Engineer: What surface does this nanobody cover on the STAS domain-containing protein from Cerasicoccus?

The target is: MSTEHFTVQDLENGRLILLQGQLHAAACGSMNDDLLAVCEETDGPVTFDLGGVSFVASSFLRTVLTVNRAKARDAGFAIINVQPEVKKVFKMAGLWDALGMSKTN

The starting binder is: QVQLQESGGGLVQAGGSLRLSCAASGSSISDGITGWYRQAPGKQREFVAISWDGLELYAGSVKGRFTISRDNAKNTVYLQMNSLEPEDTAVYYCNVFLDMEAYWGQGTQVTVSA

Folding the sequences together gives this model.
């Protein structure tokens, strides 16, 4: 599945979701339901690659938390390639530590 | 603009309970990501609990013992801490992330004696 803001790659175990662009409130409004559906239908671990993402709004952070709640205990959830400006937003919201992002970045 | 004021800290014996409160003023925090963090002497600040959109996430060390909750009518976030251990001794900070801004309280000391 591909949208303006993300591409899904099937892995041997799980999925890699490559996100891109500036994830402002409008982008999140158009993307988040599809993104959540892809994560929900994935049986294995999900990885978000934020290497193409230069900005995130708070609604994206809530979506990340929702995916983490669903996936992290059993199948697994990881976030990789976070750009410095986006890292600052995760740290401001307190999520860098809460999501264990230093382990994968 | 959100201002946060924490209360409920103090000295408690191991096995005891405390309830922390974080009163917010300025704006409603109902749409915010709210959380509790703590910092023990000589350590970095660590995640304790986060609440968003009716969901919750806890650090492994406090799961089953601590409960985050929110009363939107009072614009207040709570942390119920049960079965306290000396290792829970820290300054506890309330955090709200709202409209791309982070707000922090000044912290409240919790001391758990053996």
């Amino acid at each position: 599945m591909s949208t303006e803001h993300f591409t899904v790659q099937d892995l041997e175990n799980g999925r890699l979701i490559l996100l891109q662009g500036q994830l402002h409130a409008a982008a999140c409004g158009s993307m988040n339901d599809d993104l959540l559906a892809v994560c929900e239908e994935t049986d294995g671990p999900v990885t978000f690659d934020l290497g193409g993402v230069s900005f995130v709004a708070s609604s994206f952070l809530r979506t990340v938390l929702t995916v983490n709640r669903a996936k992290a205990r059993d199948a697994g959830f990881a976030i990789i390639n976070v750009q410095p400006e986006v890292k600052k937003v995760f740290k401001m919201a307190g999520l860098w530590d809460a999501l264990g992002m230093s382990k994968t970045n | 603009q959100v201002q946060l004021q924490e209360s409920g800290g103090g000295l408690v014996q191991a096995g005891g309970s405390l309830r922390l409160s974080c009163a917010a003023s300025g704006s409603s925090i109902s749409d915010g990501i709210t959380g509790w963090y703590r910092q023990a002497p000589g350590k970095q600040r660590e995640f304790v609990a986060i609440s968003w959109d009716g969901l919750e996430l806890y650090a492994g060390s406090v799961k089953g013992r601590f409960t985050i909750s929110r009363d939107n009518a009072k614009n207040t976030v709570y942390l119920q801490m049960n079965s306290l251990e000396p290792e829970d001794t820290a300054v506890y900070y309330c955090n709200v992330f709202l409209d791309m801004e982070a707000y922090w309280g000044q912290g409240t000391q919790v001391t758990v004696s053996a």

Analyst: A mostly helical, largely hydrophobic face with arginines along one side. All structures and outcomes here are computed, so experiments might show something different. Numbering runs sequentially along each chain, with no antibody scheme.

Engineer: The first round changes the binder's CDR3 with F97Q. Phe97 rests against target Ser58, Leu61, Met92 and Ala93. Is predicted affinity lower than for the starting design, our incumbent?

Analyst: Yes, far lower, and no reliable binding arrangement emerges. A polar amide probably cannot replace an aromatic ring on this greasy patch.

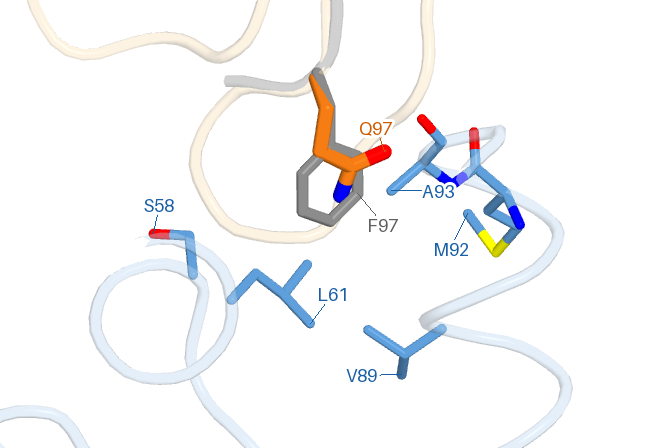
F97Q, with the old side chain gray, the new one orange, and target Ser58, Leu61, Met92 and Ala93 blue. Each close-up shows one of several predicted models, with close polar atoms joined by dashes; some don't hold up in repeat predictions, and the text doesn't count them.

Engineer: Next come I50F and F97M. Binder Ile50, in CDR2, grazes target Leu65, Gly94, Leu95 and Ala98. Is a gain or loss expected?

Analyst: A large predicted loss, with the binder's placement uncertain. Methionine may lack the ring's shape, or the new phenylalanine may crowd its neighbours.

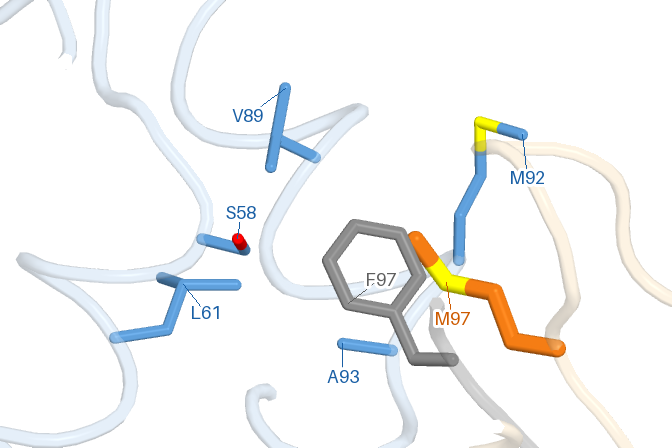
F97M beside target Leu61, Val89, Met92 and Ala93.

Engineer: Do I33V and W52I affect binding? Binder Ile33, in CDR1, and Trp52, in CDR2, both meet target Arg62 and Leu65. The tryptophan also reaches Arg69 and hydrogen-bonds to Thr66.

Analyst: They seem to: modelled binding weakens greatly, leaving no dependable pose. Both replacements are smaller and may cover the helix poorly, though their effects cannot be separated.

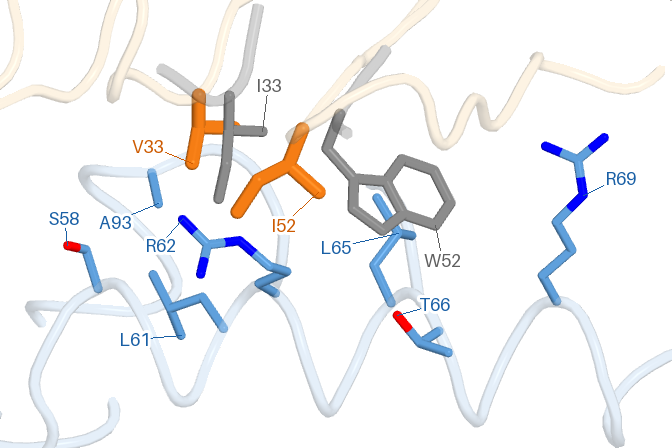
W52I and I33V near target Arg62, Leu65, Thr66 and Arg69.

Engineer: Take N95V with E101K, in CDR3. Both original residues brush target Met92, and the asparagine also brushes Ala93. Does this variant retain less affinity?

Analyst: Yes, it is predicted to retain less. Neither new residue keeps a steady hold on the target. The old contacts are so light that they hardly explain the loss.

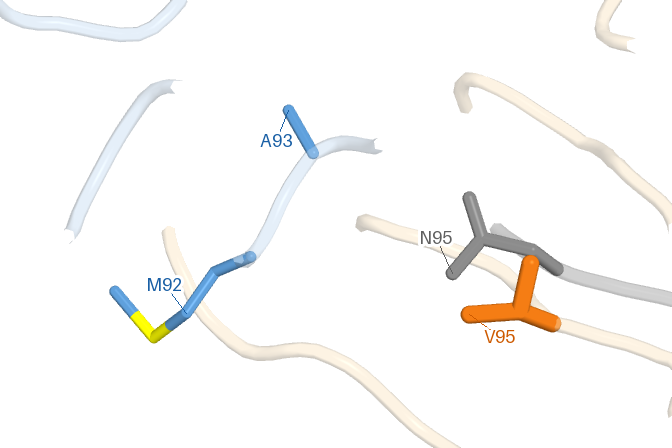
N95V beside target Met92 and Ala93.

Engineer: Assess F97P, which removes the binder's ring from target Leu61 and Met92. Gain or loss?

Analyst: A large computed loss, with no trustworthy pose. Proline offers less surface and restricts the backbone, so it may both uncover the patch and distort CDR3.

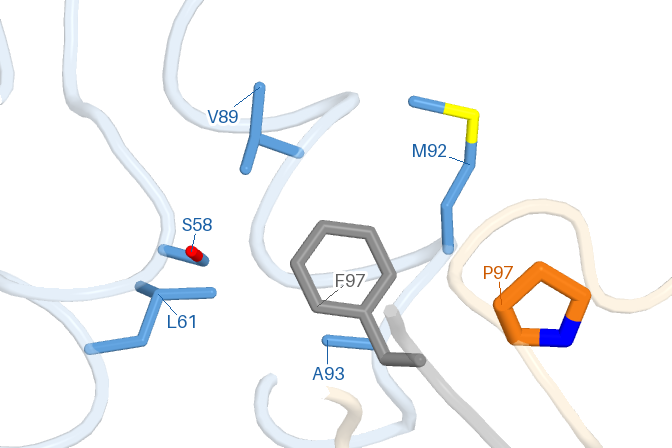
F97P facing target Ser58, Leu61, Met92 and Ala93.

Engineer: What about L57K with F97K? Binder Leu57, in CDR2, skims target Asn68 and Leu99, while binder Phe97 covers the Met92 patch. Is binding affected?

Analyst: Predicted binding weakens sharply, and the complex has no convincing arrangement. Burying lysine's charge is probably costly, though either change could contribute.

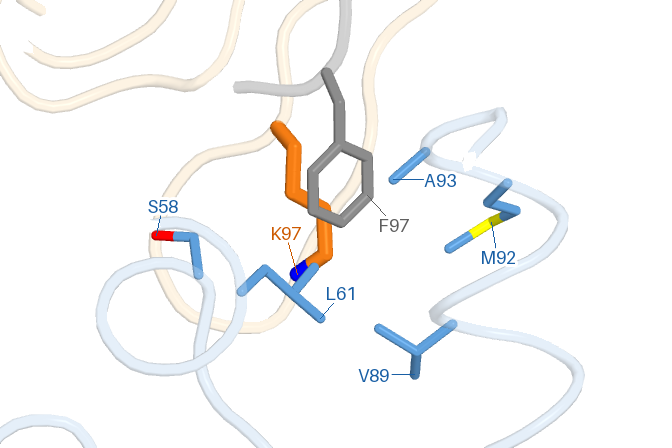
F97K near target Leu61, Val89, Met92 and Ala93.

Engineer: Now D31W and N95M. Binder Asp31, in CDR1, makes a backbone hydrogen bond to target Arg62, and binder Asn95 grazes target Met92 and Ala93. Is affinity lower?

Analyst: No, it is predicted to stay about level, so the incumbent stands. The new tryptophan only brushes Arg62, and the methionine stays peripheral. Binder Ile50, Leu55 and Leu57 gain packing while Trp52 loses target Thr66, so gains and losses may cancel.

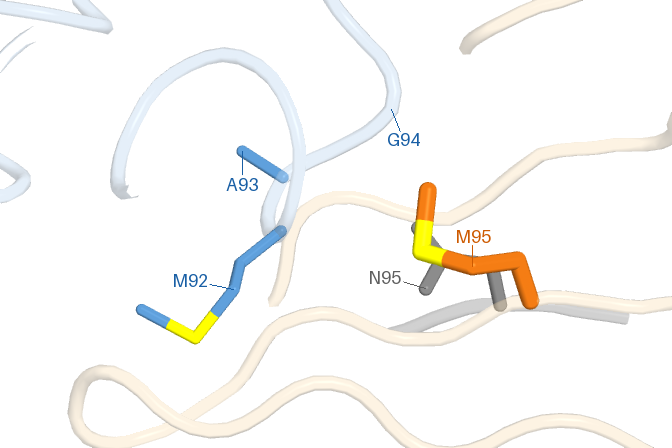
N95M alongside target Met92, Ala93 and Gly94.

Engineer: W52L and L57A shrink the binder's tryptophan on the Arg62 helix and its leucine near target Asn68. Is affinity likely to rise or fall?

Analyst: Likely neither: computed affinity holds, and the changes are dropped. Binder Leu52 still covers target Arg62 and Leu65, and binder Ala57 skims target Ala98. The tryptophan's hydrogen bond to Thr66 therefore looks dispensable.

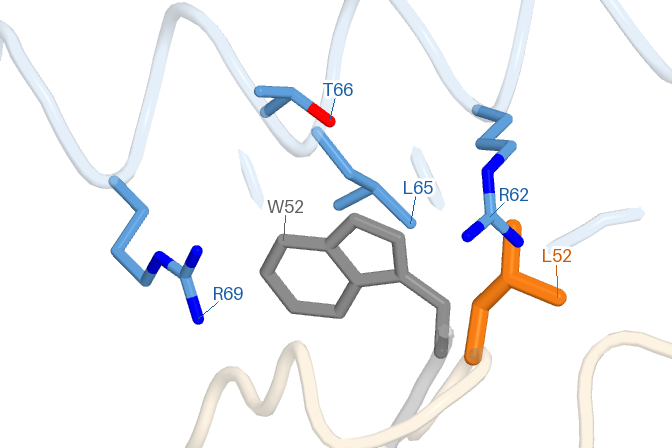
W52L against target Arg62, Leu65, Thr66 and Arg69.

Engineer: Tell me whether D31H and L57G matter. They replace the binder's aspartate bonded to target Arg62 and that same lightly touching leucine.

Analyst: They don't appear to in the predictions, and the starting design remains the incumbent. Binder His31 keeps the backbone bond, which needs no particular side chain, while Gly57 makes no lasting contact. Elsewhere, some packing is gained and some lost.

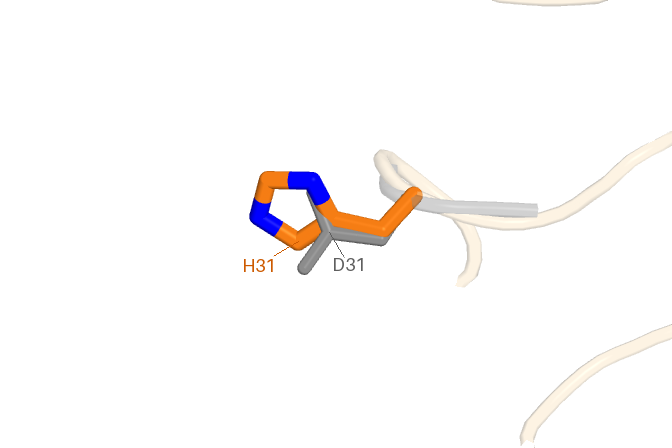
D31H, with no target residue near enough to be drawn.

Engineer: Consider I50L and L57V. Binder Ile50 only grazes target Leu65, Gly94, Leu95 and Ala98, and binder Leu57 is similarly loose. Does the variant retain less affinity?

Analyst: No, it is predicted to hold more, and becomes the incumbent. Binder Leu50 settles onto target Leu65, Gly94 and Ala98, with binder Val57 also on Ala98 and binder Leu55 on Leu65. CDR1 gives up contacts with Arg62 and Leu65. Differently branched side chains probably fit this surface more closely, but neither change earns the credit alone.

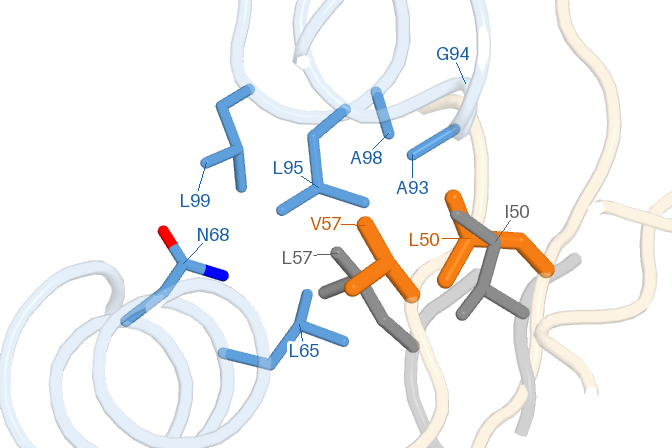
I50L and V57 from L57V among target Leu65, Gly94, Leu95 and Ala98.

Engineer: Next is G54D, in CDR2, where binder Gly54 makes a backbone hydrogen bond to target Arg69. Gain or loss?

Analyst: A predicted gain, and the change is carried forward. Binder Asp54 keeps that bond and adds a salt bridge to Arg69. Since this is the only change, pairing opposite charges is the likely reason.

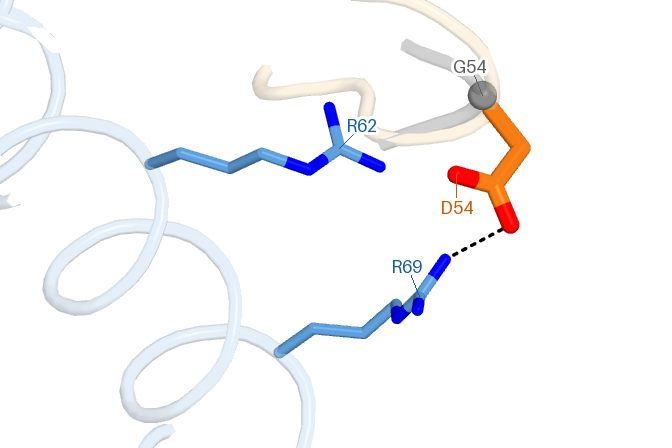
G54D near target Arg62 and Arg69.

Engineer: Do W52M and A102S affect binding? Binder Trp52 now lies on target Ser58, Leu61, Arg62 and Leu65. Binder Ala102, in CDR3, rests on target Met92.

Analyst: They seem to: modelled binding improves, and both join the incumbent. The methionine keeps Ser58, Arg62 and Leu65, while the serine adds a hydrogen bond to Met92's backbone. Binder Ile33 and Met100 pick up target Leu61 and Phe55, respectively. The flexible methionine, the new hydroxyl or both may be responsible.

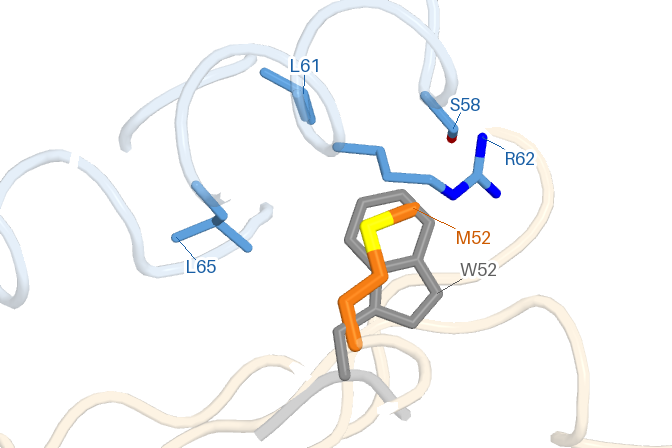
W52M against target Ser58, Leu61, Arg62 and Leu65.

Engineer: Now F97R with S102I. Binder Phe97 sits on target Met92 and Ala93, and binder Ser102 has that backbone bond. Is affinity lower than the incumbent's?

Analyst: Yes, far lower by prediction. The arginine bonds to Met92's backbone and lies along target Ala93 and Gly94. The isoleucine touches Met92 but lacks the hydroxyl, and packing is lost at target Ser58, Leu61 and Leu65. New polar contacts apparently fail to compensate.

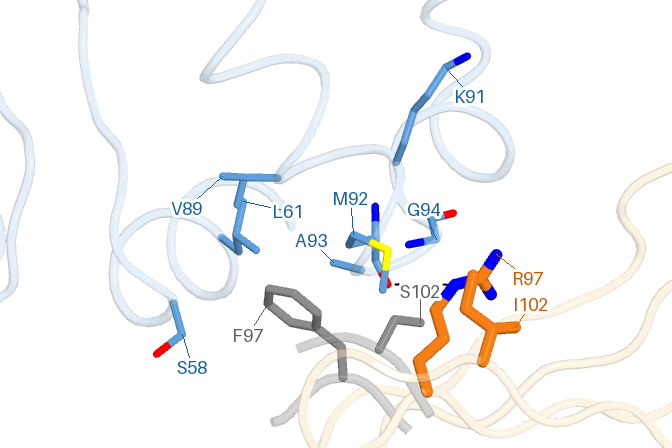
F97R and S102I around target Lys91, Met92, Ala93 and Gly94.

Engineer: Assess E101I. Binder Glu101 makes only glancing contact with target Met92.

Analyst: Neither gain nor loss is expected, so the incumbent stays. The isoleucine finds no steady partner, suggesting that this position contributes little directly.

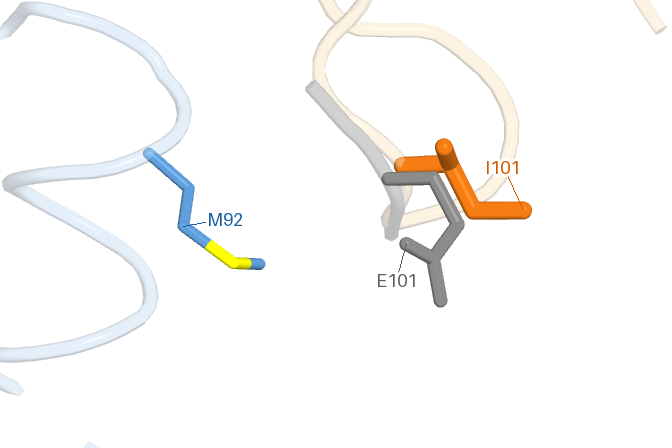
E101I near target Met92.

Engineer: Do I33V and M52S make a difference? Binder Ile33 leans on target Leu61, and binder Met52 on target Ser58, Arg62 and Leu65.

Analyst: Predicted binding weakens greatly. The valine just reaches target Ala93, and the serine scarcely meets Arg62 and Leu65, so both may be too short. Both rounds containing I33V fare badly, which means position 52 cannot take all the blame.

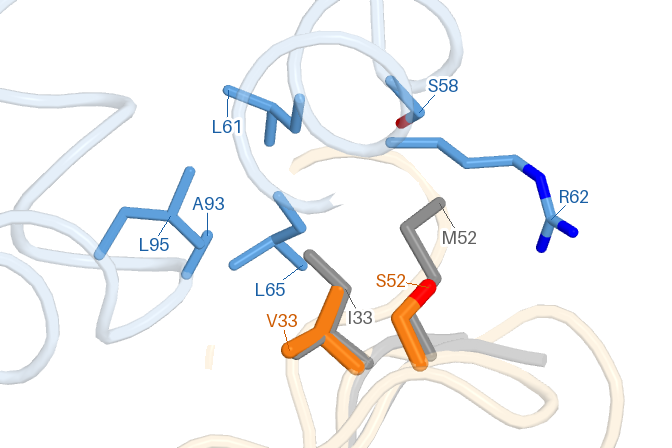
M52S and I33V beside target Leu61, Arg62, Leu65 and Ala93.

Engineer: Take D53N and F97Y. Binder Asp53, in CDR2, forms a salt bridge with target Arg62, while binder Phe97 covers target Met92 and Ala93. Is less affinity retained?

Analyst: Yes, computed affinity falls. The neutral asparagine loses the bridge. The tyrosine keeps the ring's contacts, though binder Met100 leaves target Val89. The missing charge is a plausible cause, but the added hydroxyl could also cost something.

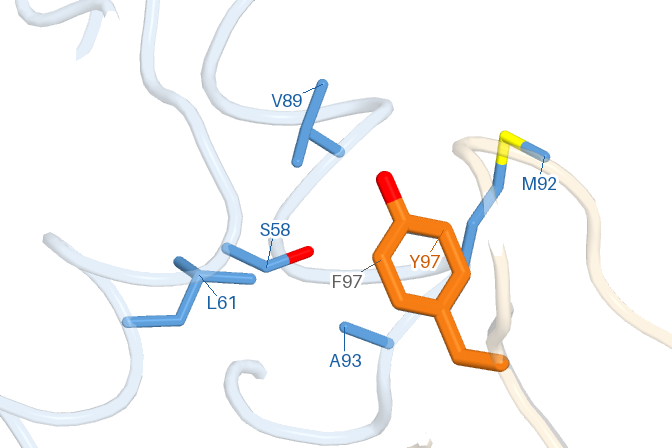
F97Y facing target Leu61, Val89, Met92 and Ala93.

Engineer: What of L50P with L55F? Binder Leu50 nestles against target Leu65, Gly94, Leu95 and Ala98, and binder Leu55 against target Leu65, Thr66 and Arg69. Gain or loss?

Analyst: A large predicted loss. The proline merely skims Gly94 and Ala98, the phenylalanine trades Thr66 for Asn68, and binder Met52 loses target Ser58. Proline probably leaves a gap, though the bulkier ring may also disturb CDR2.

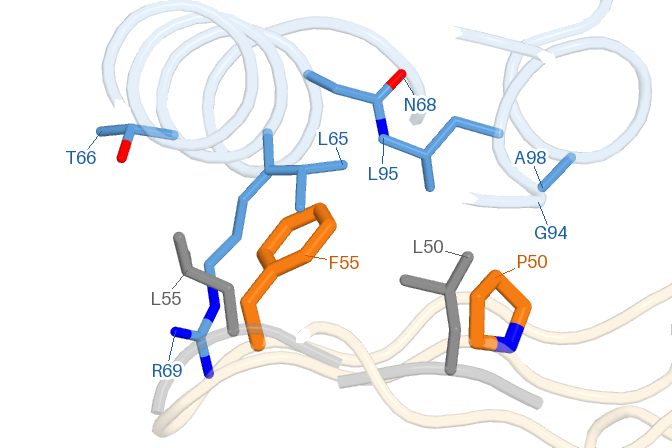
L55F and L50P near target Leu65, Asn68, Arg69, Gly94 and Ala98.

Engineer: Which design comes out best overall?

Analyst: The one carrying I50L, W52M, G54D, L57V and A102S. It is predicted to bind far better than the start, with a confidently modelled interface.

Its sequence is: QVQLQESGGGLVQAGGSLRLSCAASGSSISDGITGWYRQAPGKQREFVALSMDDLEVYAGSVKGRFTISRDNAKNTVYLQMNSLEPEDTAVYYCNVFLDMESYWGQGTQVTVSA

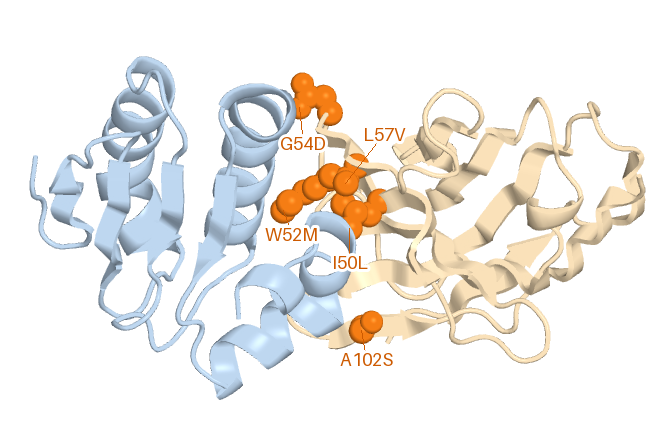
The final complex, with the target pale blue, the binder pale orange and the changed side chains as orange spheres.

Engineer: So what does this target want from a binder?

Analyst: The predictions favor close hydrophobic packing with acidic residues at the edge. In the binder's CDR2, that means leucines at 50 and 55 and a sizeable nonpolar residue such as methionine at 52, all around target Leu65, plus valine at 57 against target Ala98. Aspartates at 53 and 54 pair with target Arg62 and Arg69.

Elsewhere, they favor binder Ile33 on target Leu61, binder Phe97 over target Met92 and Ala93, and perhaps a small hydrogen-bond donor at 102. Every round replacing Phe97 lowers predicted affinity, so keep that ring. Also avoid shortening 33 and 52 together, and be wary of proline at 50 or a neutral residue at 53, though those warnings rest on paired changes.